Sequence edits to a helical minibinder against a bacterial ATP-binding domain protein

The starting design is a 65-residue minibinder with two helices, and it has no well-defined position on its target, a bacterial protein containing a prokaryotic glutathione synthetase ATP-binding domain. All structures and binding changes described here are a model's predictions for each variant, not measurements.

Target: MQPFLPRVLDEGEYSVIFFLGEYSHALLKTPKHGDFRVQEEHGGRITRVHATDALLDAARRALAPVAPVPLYARADFVRDDGAFLLMELELIEPALYFRMDESAPARFADALVAWMAEVSI

Starting design: SRRREVADAIYQSLLDTVRRHQREAAEATADSAITRAIREDSDDEIAAILEIYRLALARIDEMEQ

Computed backbone of the complex, before any changes:
Amino acid sequence: MQPFLPRVLDEGEYSVIFFLGEYSHALLKTPKHGDFRVQEEHGGRITRVHATDALLDAARRALAPVAPVPLYARADFVRDDGAFLLMELELIEPALYFRMDESAPARFADALVAWMAEVSI
Amino acid sequence: SRRREVADAIYQSLLDTVRRHQREAAEATADSAITRAIREDSDDEIAAILEIYRLALARIDEMEQ
């Protein structure tokens, strides 16, 4: 069995969130299935996941050429067979899903202060 | 030593300016994120963003002391 489940690829999109180039949290957005009785206006569910090594490696590779290191970034993937296919890299006003990890607000607050300190001297 | 004293004063003035800019940027970031969360109708996201705002301003206030 591959560590990435094929059915999740068909039903979902992974988002990996970084603050100052450091991994903060990840989530999976699963679309609504064809089951008529499950009516979510948002078209699916959003759940917290822990990024596997493969997903995190793909996300880090996607972010690596971005300079200077951004205060925040979100990289979105779908699984295609044994690989993660980058769908979008959002650097300007992305939704960052701070509610998905109890520590994410503190991580971002620390990152924000550190980012601003880099403009001093 | 007079030159050193002048350099220190200029350095402190630059640090004060940076600290004021950091506060304005933190407030602008929080305002933009709250607007997005309201559009998405997420109370939990609004709460998380308000926590970011609180923590960031506390850190900035500590630096200004």

Each step edits the baseline, the best design so far, and is compared with it. Edited residues always belong to the binder.

Step 1 makes S32→T/E45→G in the second helix, where neither original residue has an assignable contact. Predicted binding is reduced, and the starting design remains the baseline. The variant also lacks a reliable placement, so contacts cannot explain the decline.

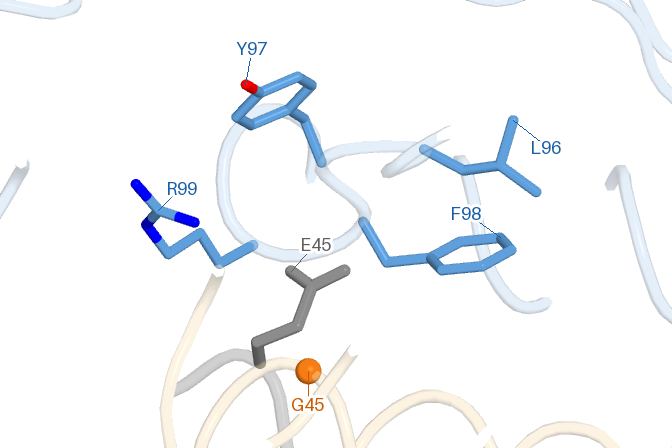
E45→G near target L96, Y97, F98 and R99, with the old side chain in gray, the new residue in orange and target residues in blue. These views use one predicted model apiece and draw its polar contacts as dashes; the discussion ignores those that don't recur across predictions.

Step 2, A26→F/R36→D/A56→P, edits both helices, again at residues without defined partners. It is predicted to weaken binding and is dropped. The binder still finds no settled site. Proline may disrupt the second helix, though its effect is not isolated.

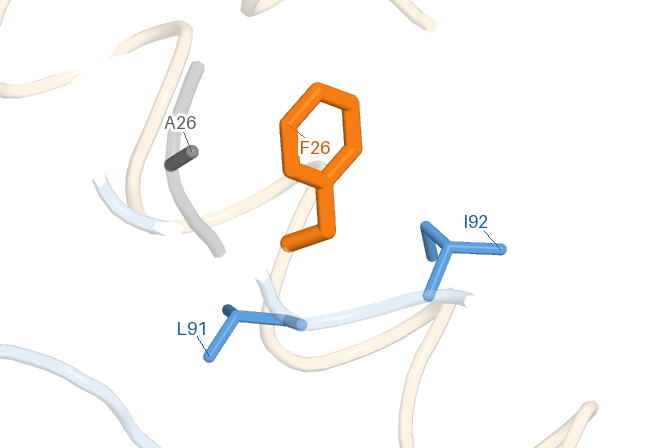
A26→F near target L91 and I92, with the old binder superimposed on the new pose.

Step 3 introduces S13→L/A48→K, one edit in each helix of the still unplaced binder. Predicted binding is greatly improved, and this variant becomes the baseline. The binder now docks, with L13 against target F108 and K48 along target F98, R99 and P105. Leucine plausibly suits the aromatic ring better than a small polar serine, while lysine offers a long chain for packing, but this step cannot divide the credit.

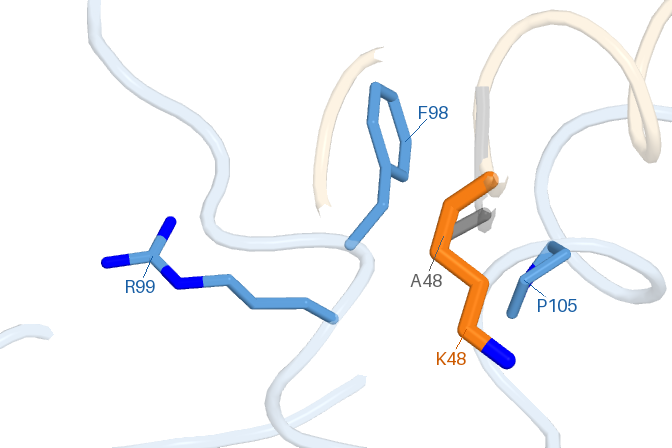
A48→K with target F98, R99 and P105.

Step 4 tests A9→G/E24→W/E51→I. Binder A9 touches target L112, E24 lies near the similarly charged target E41, and E51 rests on target P105. The variant is less likely to bind, by the model, and is discarded. W24 reaches target E40, but G9 has no lasting contact, I51 only grazes the proline, and binder I34 leaves target H42. The lost packing may outweigh any relief of charge repulsion.

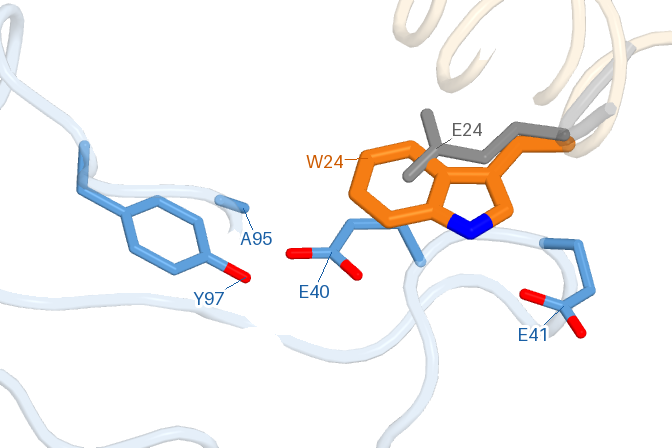
E24→W with target E40, E41, A95 and Y97.

In step 5, I10→L/E24→Q replaces an isoleucine that brushes target L112 and the glutamate near target E41. Predicted binding is sharply reduced, so the baseline stands. L10 now packs against target L112 while binder A9 loses that contact, and Q24 has no stable partner. These modest changes do not explain so large a loss.

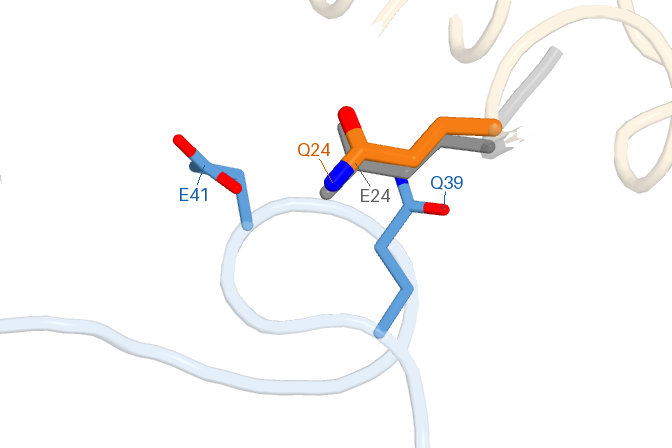
E24→Q with target Q39 and E41.

Step 6 makes D44→F/R59→P. Binder D44 lies against target R99, while R59 covers target A109, D110 and V113 and forms a salt bridge to the aspartate. The pair is predicted to weaken binding severely and is rejected. The model can no longer place the binder reliably. Proline removes the positive charge and probably distorts the helix, although the bulky phenylalanine could also contribute.

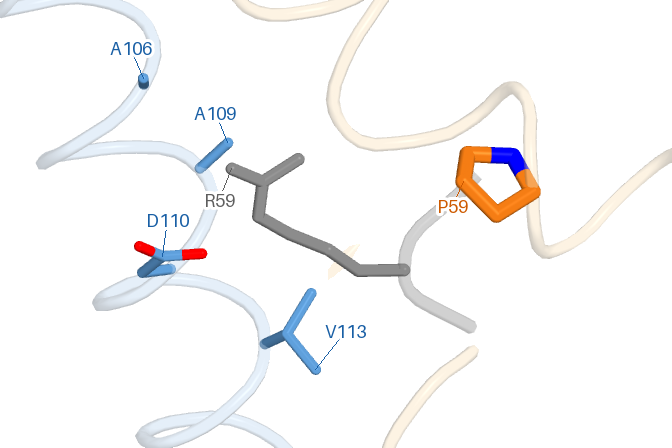
R59→P near target A106, A109, D110 and V113, with the variant superimposed on the earlier pose.

Step 7, R2→Q/I52→M, changes an arginine that skims target A117 and an isoleucine seated among target F98, P105, F108 and A109. By the model, the variant is far less likely to bind, and it is set aside. No dependable pose remains. Longer, more flexible methionine may fit this hydrophobic patch poorly, but the edit at position 2 cannot be excluded.

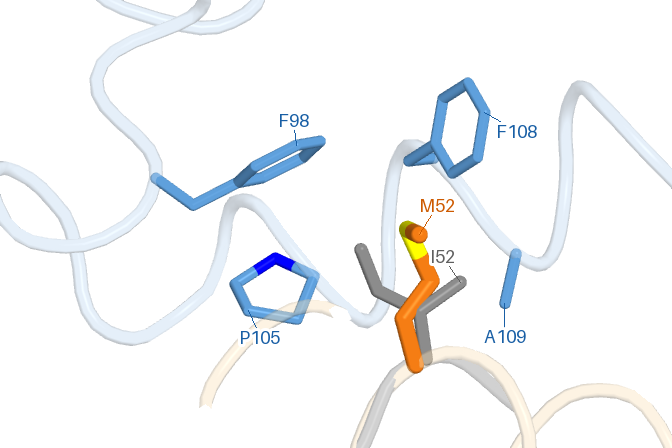
I52→M with target F98, P105, F108 and A109.

Step 8 applies D41→E/M63→F to an aspartate that forms a salt bridge with target R99 and a methionine that touches target V113. Predicted binding is strongly reduced, and neither edit is kept. The binder shifts, neither new residue holds a contact, and binder R59 stops packing against target A109 and D110. Since glutamate preserves the charge, side-chain length or shape at one or both sites is the likelier problem.

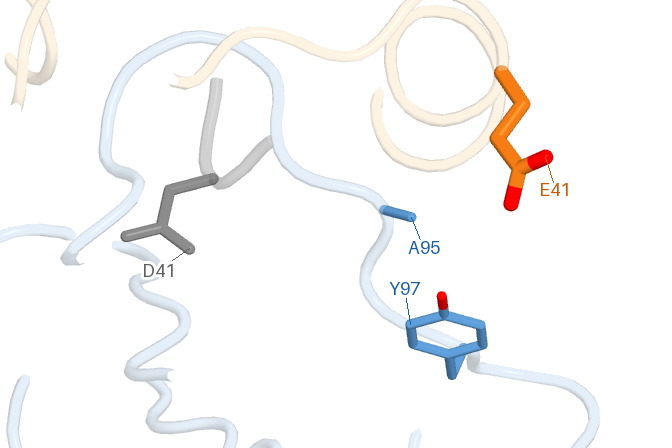
D41→E near target A95 and Y97, with the old binder superimposed on the new pose.

Step 9 tests A9→F/E45→A. Binder A9 touches target L112. E45 hydrogen-bonds to the backbone of target Y97, F98 and R99, packs against the two aromatic residues and pairs with the arginine. The edits are predicted to weaken binding and are dropped. F9 spreads over target L71, F108, L112, W115 and M116, but A45 holds nothing. Binder L13 and D41 also lose their packing on target F108 and R99, respectively, and binder R20 loses a hydrogen bond to the target P94 backbone. The added hydrophobic contact apparently cannot make up for these losses.

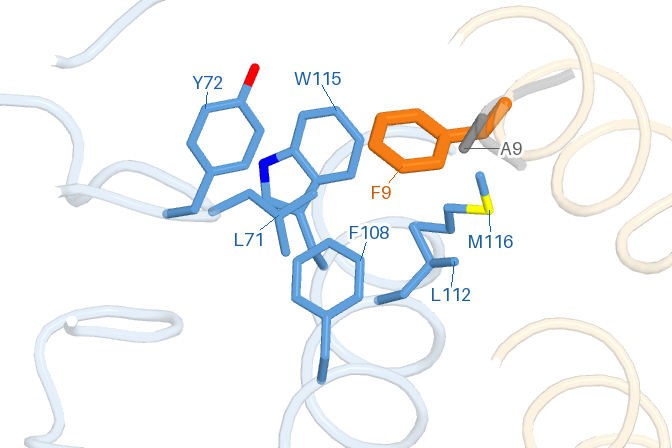
A9→F with target L71, Y72, F108, L112, W115 and M116.

Step 10, E45→Q/R59→K, edits the glutamate bound to target residues 97–99 and the arginine paired with target D110. Predicted binding falls steeply, leaving the baseline in place. The variant has no trustworthy placement. Lysine keeps its site's charge whereas glutamine does not, which suggests that losing the carboxylate at position 45 is the costlier change.

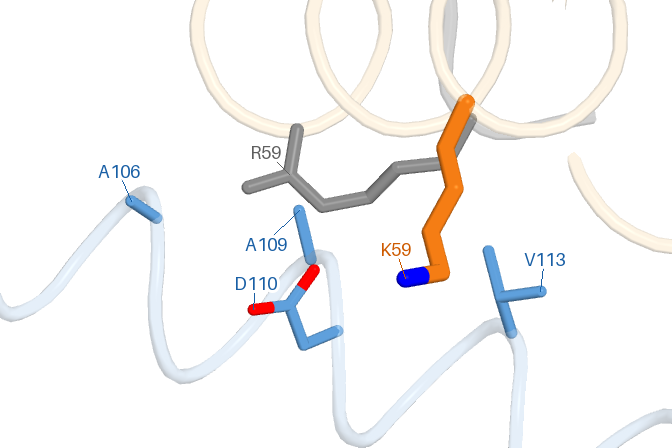
R59→K with target A106, A109, D110 and V113.

Step 11 makes L13→Q/I52→V. Both original residues touch target F108, and I52 also meets target F98, P105 and A109. The model finds this variant much less likely to bind, and it is discarded. Defined docking is lost, perhaps because making one side chain polar and shortening the other strips too much nonpolar cover from the same patch.

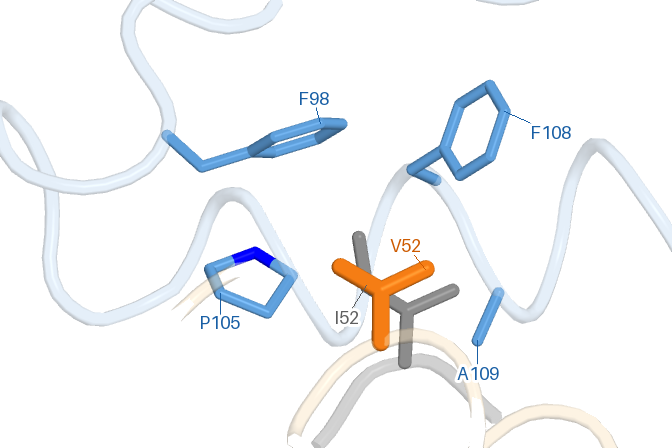
I52→V with target F98, P105, F108 and A109.

Step 12 combines R2→K/I34→T/R59→K. Beforehand, R2 grazes target A117, I34 rests on target H42, and R59 meets target A109, D110 and V113. Predicted binding is improved, and all three edits enter the baseline. K59 preserves the packing and salt bridge, T34 only brushes the histidine, and K2 lies against target I121. The pose shifts so that binder R3 gains target M116 and I121, and binder V6 also reaches I121. Binder E5, A9 and L13 give up target M116, L112 and F108, respectively. The new hold on the target's C-terminal end may explain the gain, though no single edit can be credited.

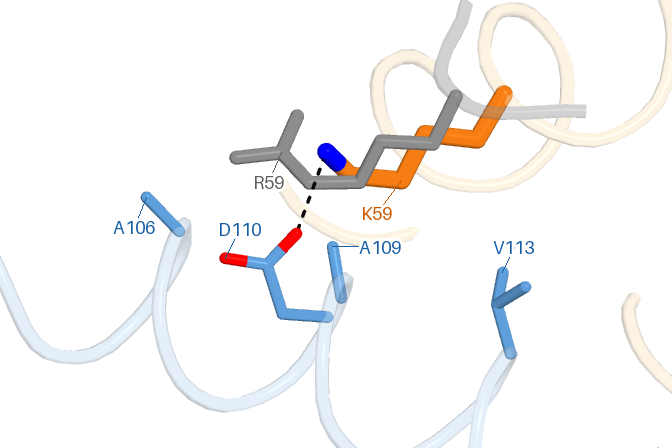
R59→K beside target A106, A109, D110 and V113.

Step 13 introduces T34→V/K48→R/K59→R. T34 lightly touches target H42, K48 lies along target F98, R99 and P105, and K59 pairs with target D110. Predicted binding is essentially unchanged, and the baseline is retained. Both arginines reproduce the lysines' contacts, and V34 meets target G43. Binder R3 gains a hydrogen bond to the target I121 backbone, but binder D41 approaches the negative target E40 and binder L55 leaves target A109. These changes may cancel.

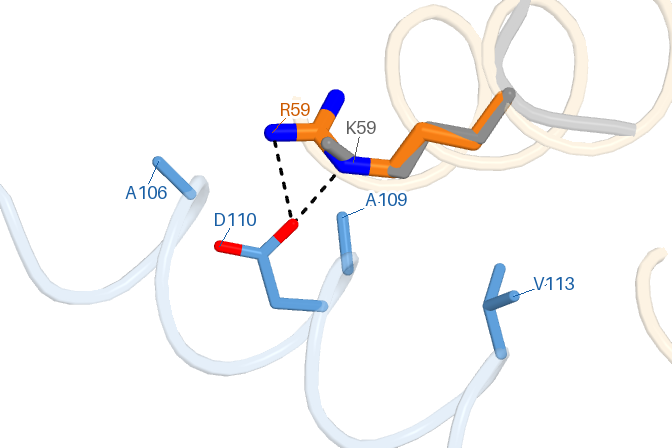
K59→R with target A106, A109, D110 and V113.

Step 14 makes K2→P/R20→M/T34→N. K2 contacts target I121, R20 holds target E93 through a salt bridge and a backbone hydrogen bond, and T34 skims target H42. The variant is about as likely to bind, by the model, and is not adopted. P2 keeps only a faint contact with the isoleucine, while M20 packs against the glutamate and N34 against the histidine. The polar bonds of R20 seem replaceable here, possibly offset by the new packing.

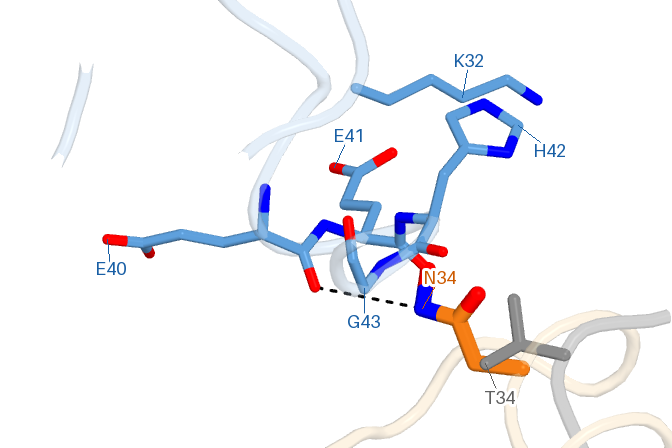
T34→N with target K32, E40, E41, H42 and G43.

Step 15, D41→E/E45→H/I52→V, alters both acids paired with target R99 and the isoleucine on target F98, P105 and F108. It is predicted to weaken binding and is rejected. V52 keeps the same partners, and H45 still hydrogen-bonds to the backbone of target Y97 and F98. However, both salt bridges disappear, and the new binder E41 sits near the target's own E41. Binder H21, D44 and L55 also lose contacts. Poorer charge matching is a likely cause.

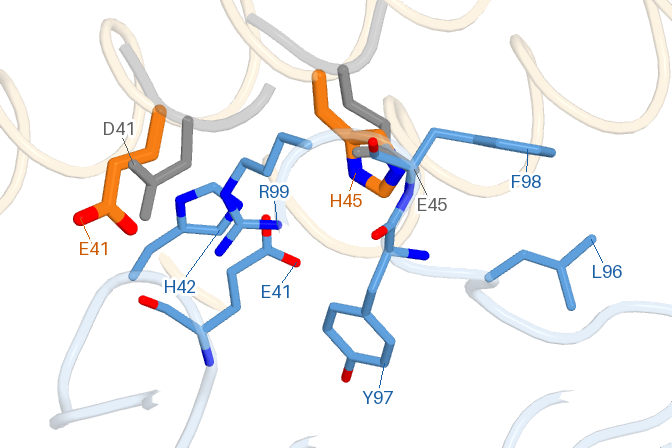
E45→H and D41→E with target E41, H42, L96, Y97, F98 and R99.

Step 16 tests R19→A/I46→R/M63→I. Of the original residues, only M63 has a steady partner, target V113. Predicted binding stays about level, and the baseline holds. A19 and R46 remain unengaged, and I63 just reaches the valine, suggesting that close packing at position 63 is not essential.

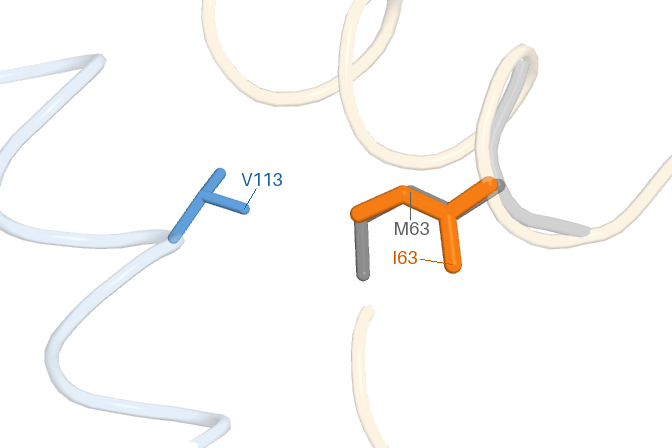
M63→I with target V113.

In step 17, K2→R/K48→A restores two starting residues, replacing the lysine on target I121 and the lysine along target F98, R99 and P105. The model predicts no appreciable change in binding, and the baseline keeps its lysines. R2 grazes the isoleucine, and A48 touches only the phenylalanine. A long side chain at position 48 thus looks dispensable in this setting, hinting that S13→L matters more in step 3, although the pose has since shifted.

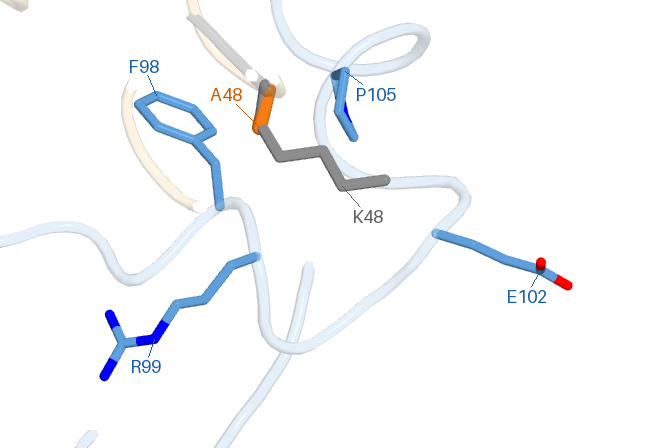
K48→A with target F98, R99, E102 and P105.

Step 18 applies R20→M/I46→R/K59→R. R20 pairs with target E93, I46 has no regular partner, and K59 meets target A109, D110 and V113. Predicted binding is reduced, and the edits are dropped. M20 moves to target A95, and R59 keeps the salt bridge but misses target A109. The binder slides back toward its earlier contacts through E5, A9 and L13, while K2 and R3 release the target's C-terminal end. Each edit has appeared in a neutral combination, so the loss probably reflects their joint context and the altered pose.

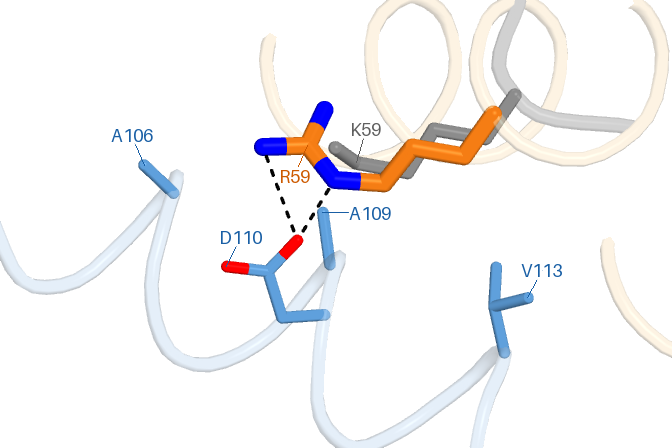
K59→R beside target A106, A109, D110 and V113.

The best design overall comes from step 12 and carries R2→K/S13→L/I34→T/A48→K/R59→K. Its predicted binding is greatly improved over the start, and its interface is modelled with confidence.

Final design: SKRREVADAIYQLLLDTVRRHQREAAEATADSATTRAIREDSDDEIAKILEIYRLALAKIDEMEQ

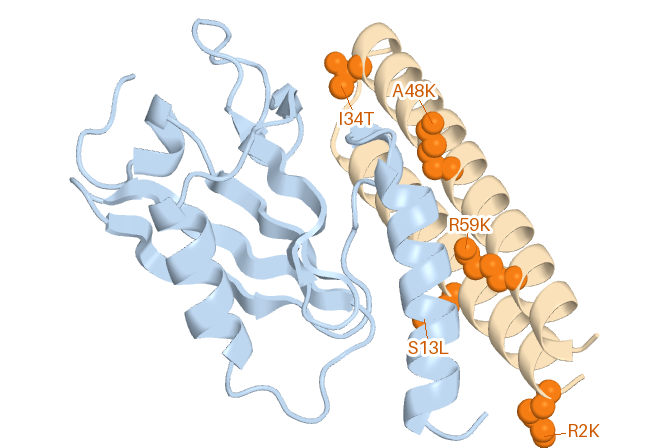
The final complex, with the target in pale blue, the binder in pale orange and side chains that differ from the start as orange spheres.

For this target, the predictions favor a hydrophobic center flanked by matched charges. Binder I10, L14, I49 and I52 supply aliphatic side chains to the patch formed by target F98, P105, F108 and L112, and binder L55 covers target A106 and A109. Leucine also appears favored at position 13, although it finishes against target E93. On one flank, glutamate at 45 engages the backbone of target residues 97–99 and joins aspartate at 41 in pairing with target R99. On the other, position 59 offers a positive side chain to target D110, with either lysine or arginine forming the bridge. Binder K2, R3 and V6 pack around the target's C-terminal end, while binder R20 and H21 hydrogen-bond to the backbone of target E93.

Binder positions 19, 34, 46 and 48 appear more permissive. Because every step combines edits, the cautions are inferences. The predictions disfavor removing the carboxylate at 45, lengthening the acid at 41, making 13 polar, reshaping I52 or placing proline within the second helix. They favor preserving the central packing and the bonds around target R99 over adding a large aromatic side chain at their expense.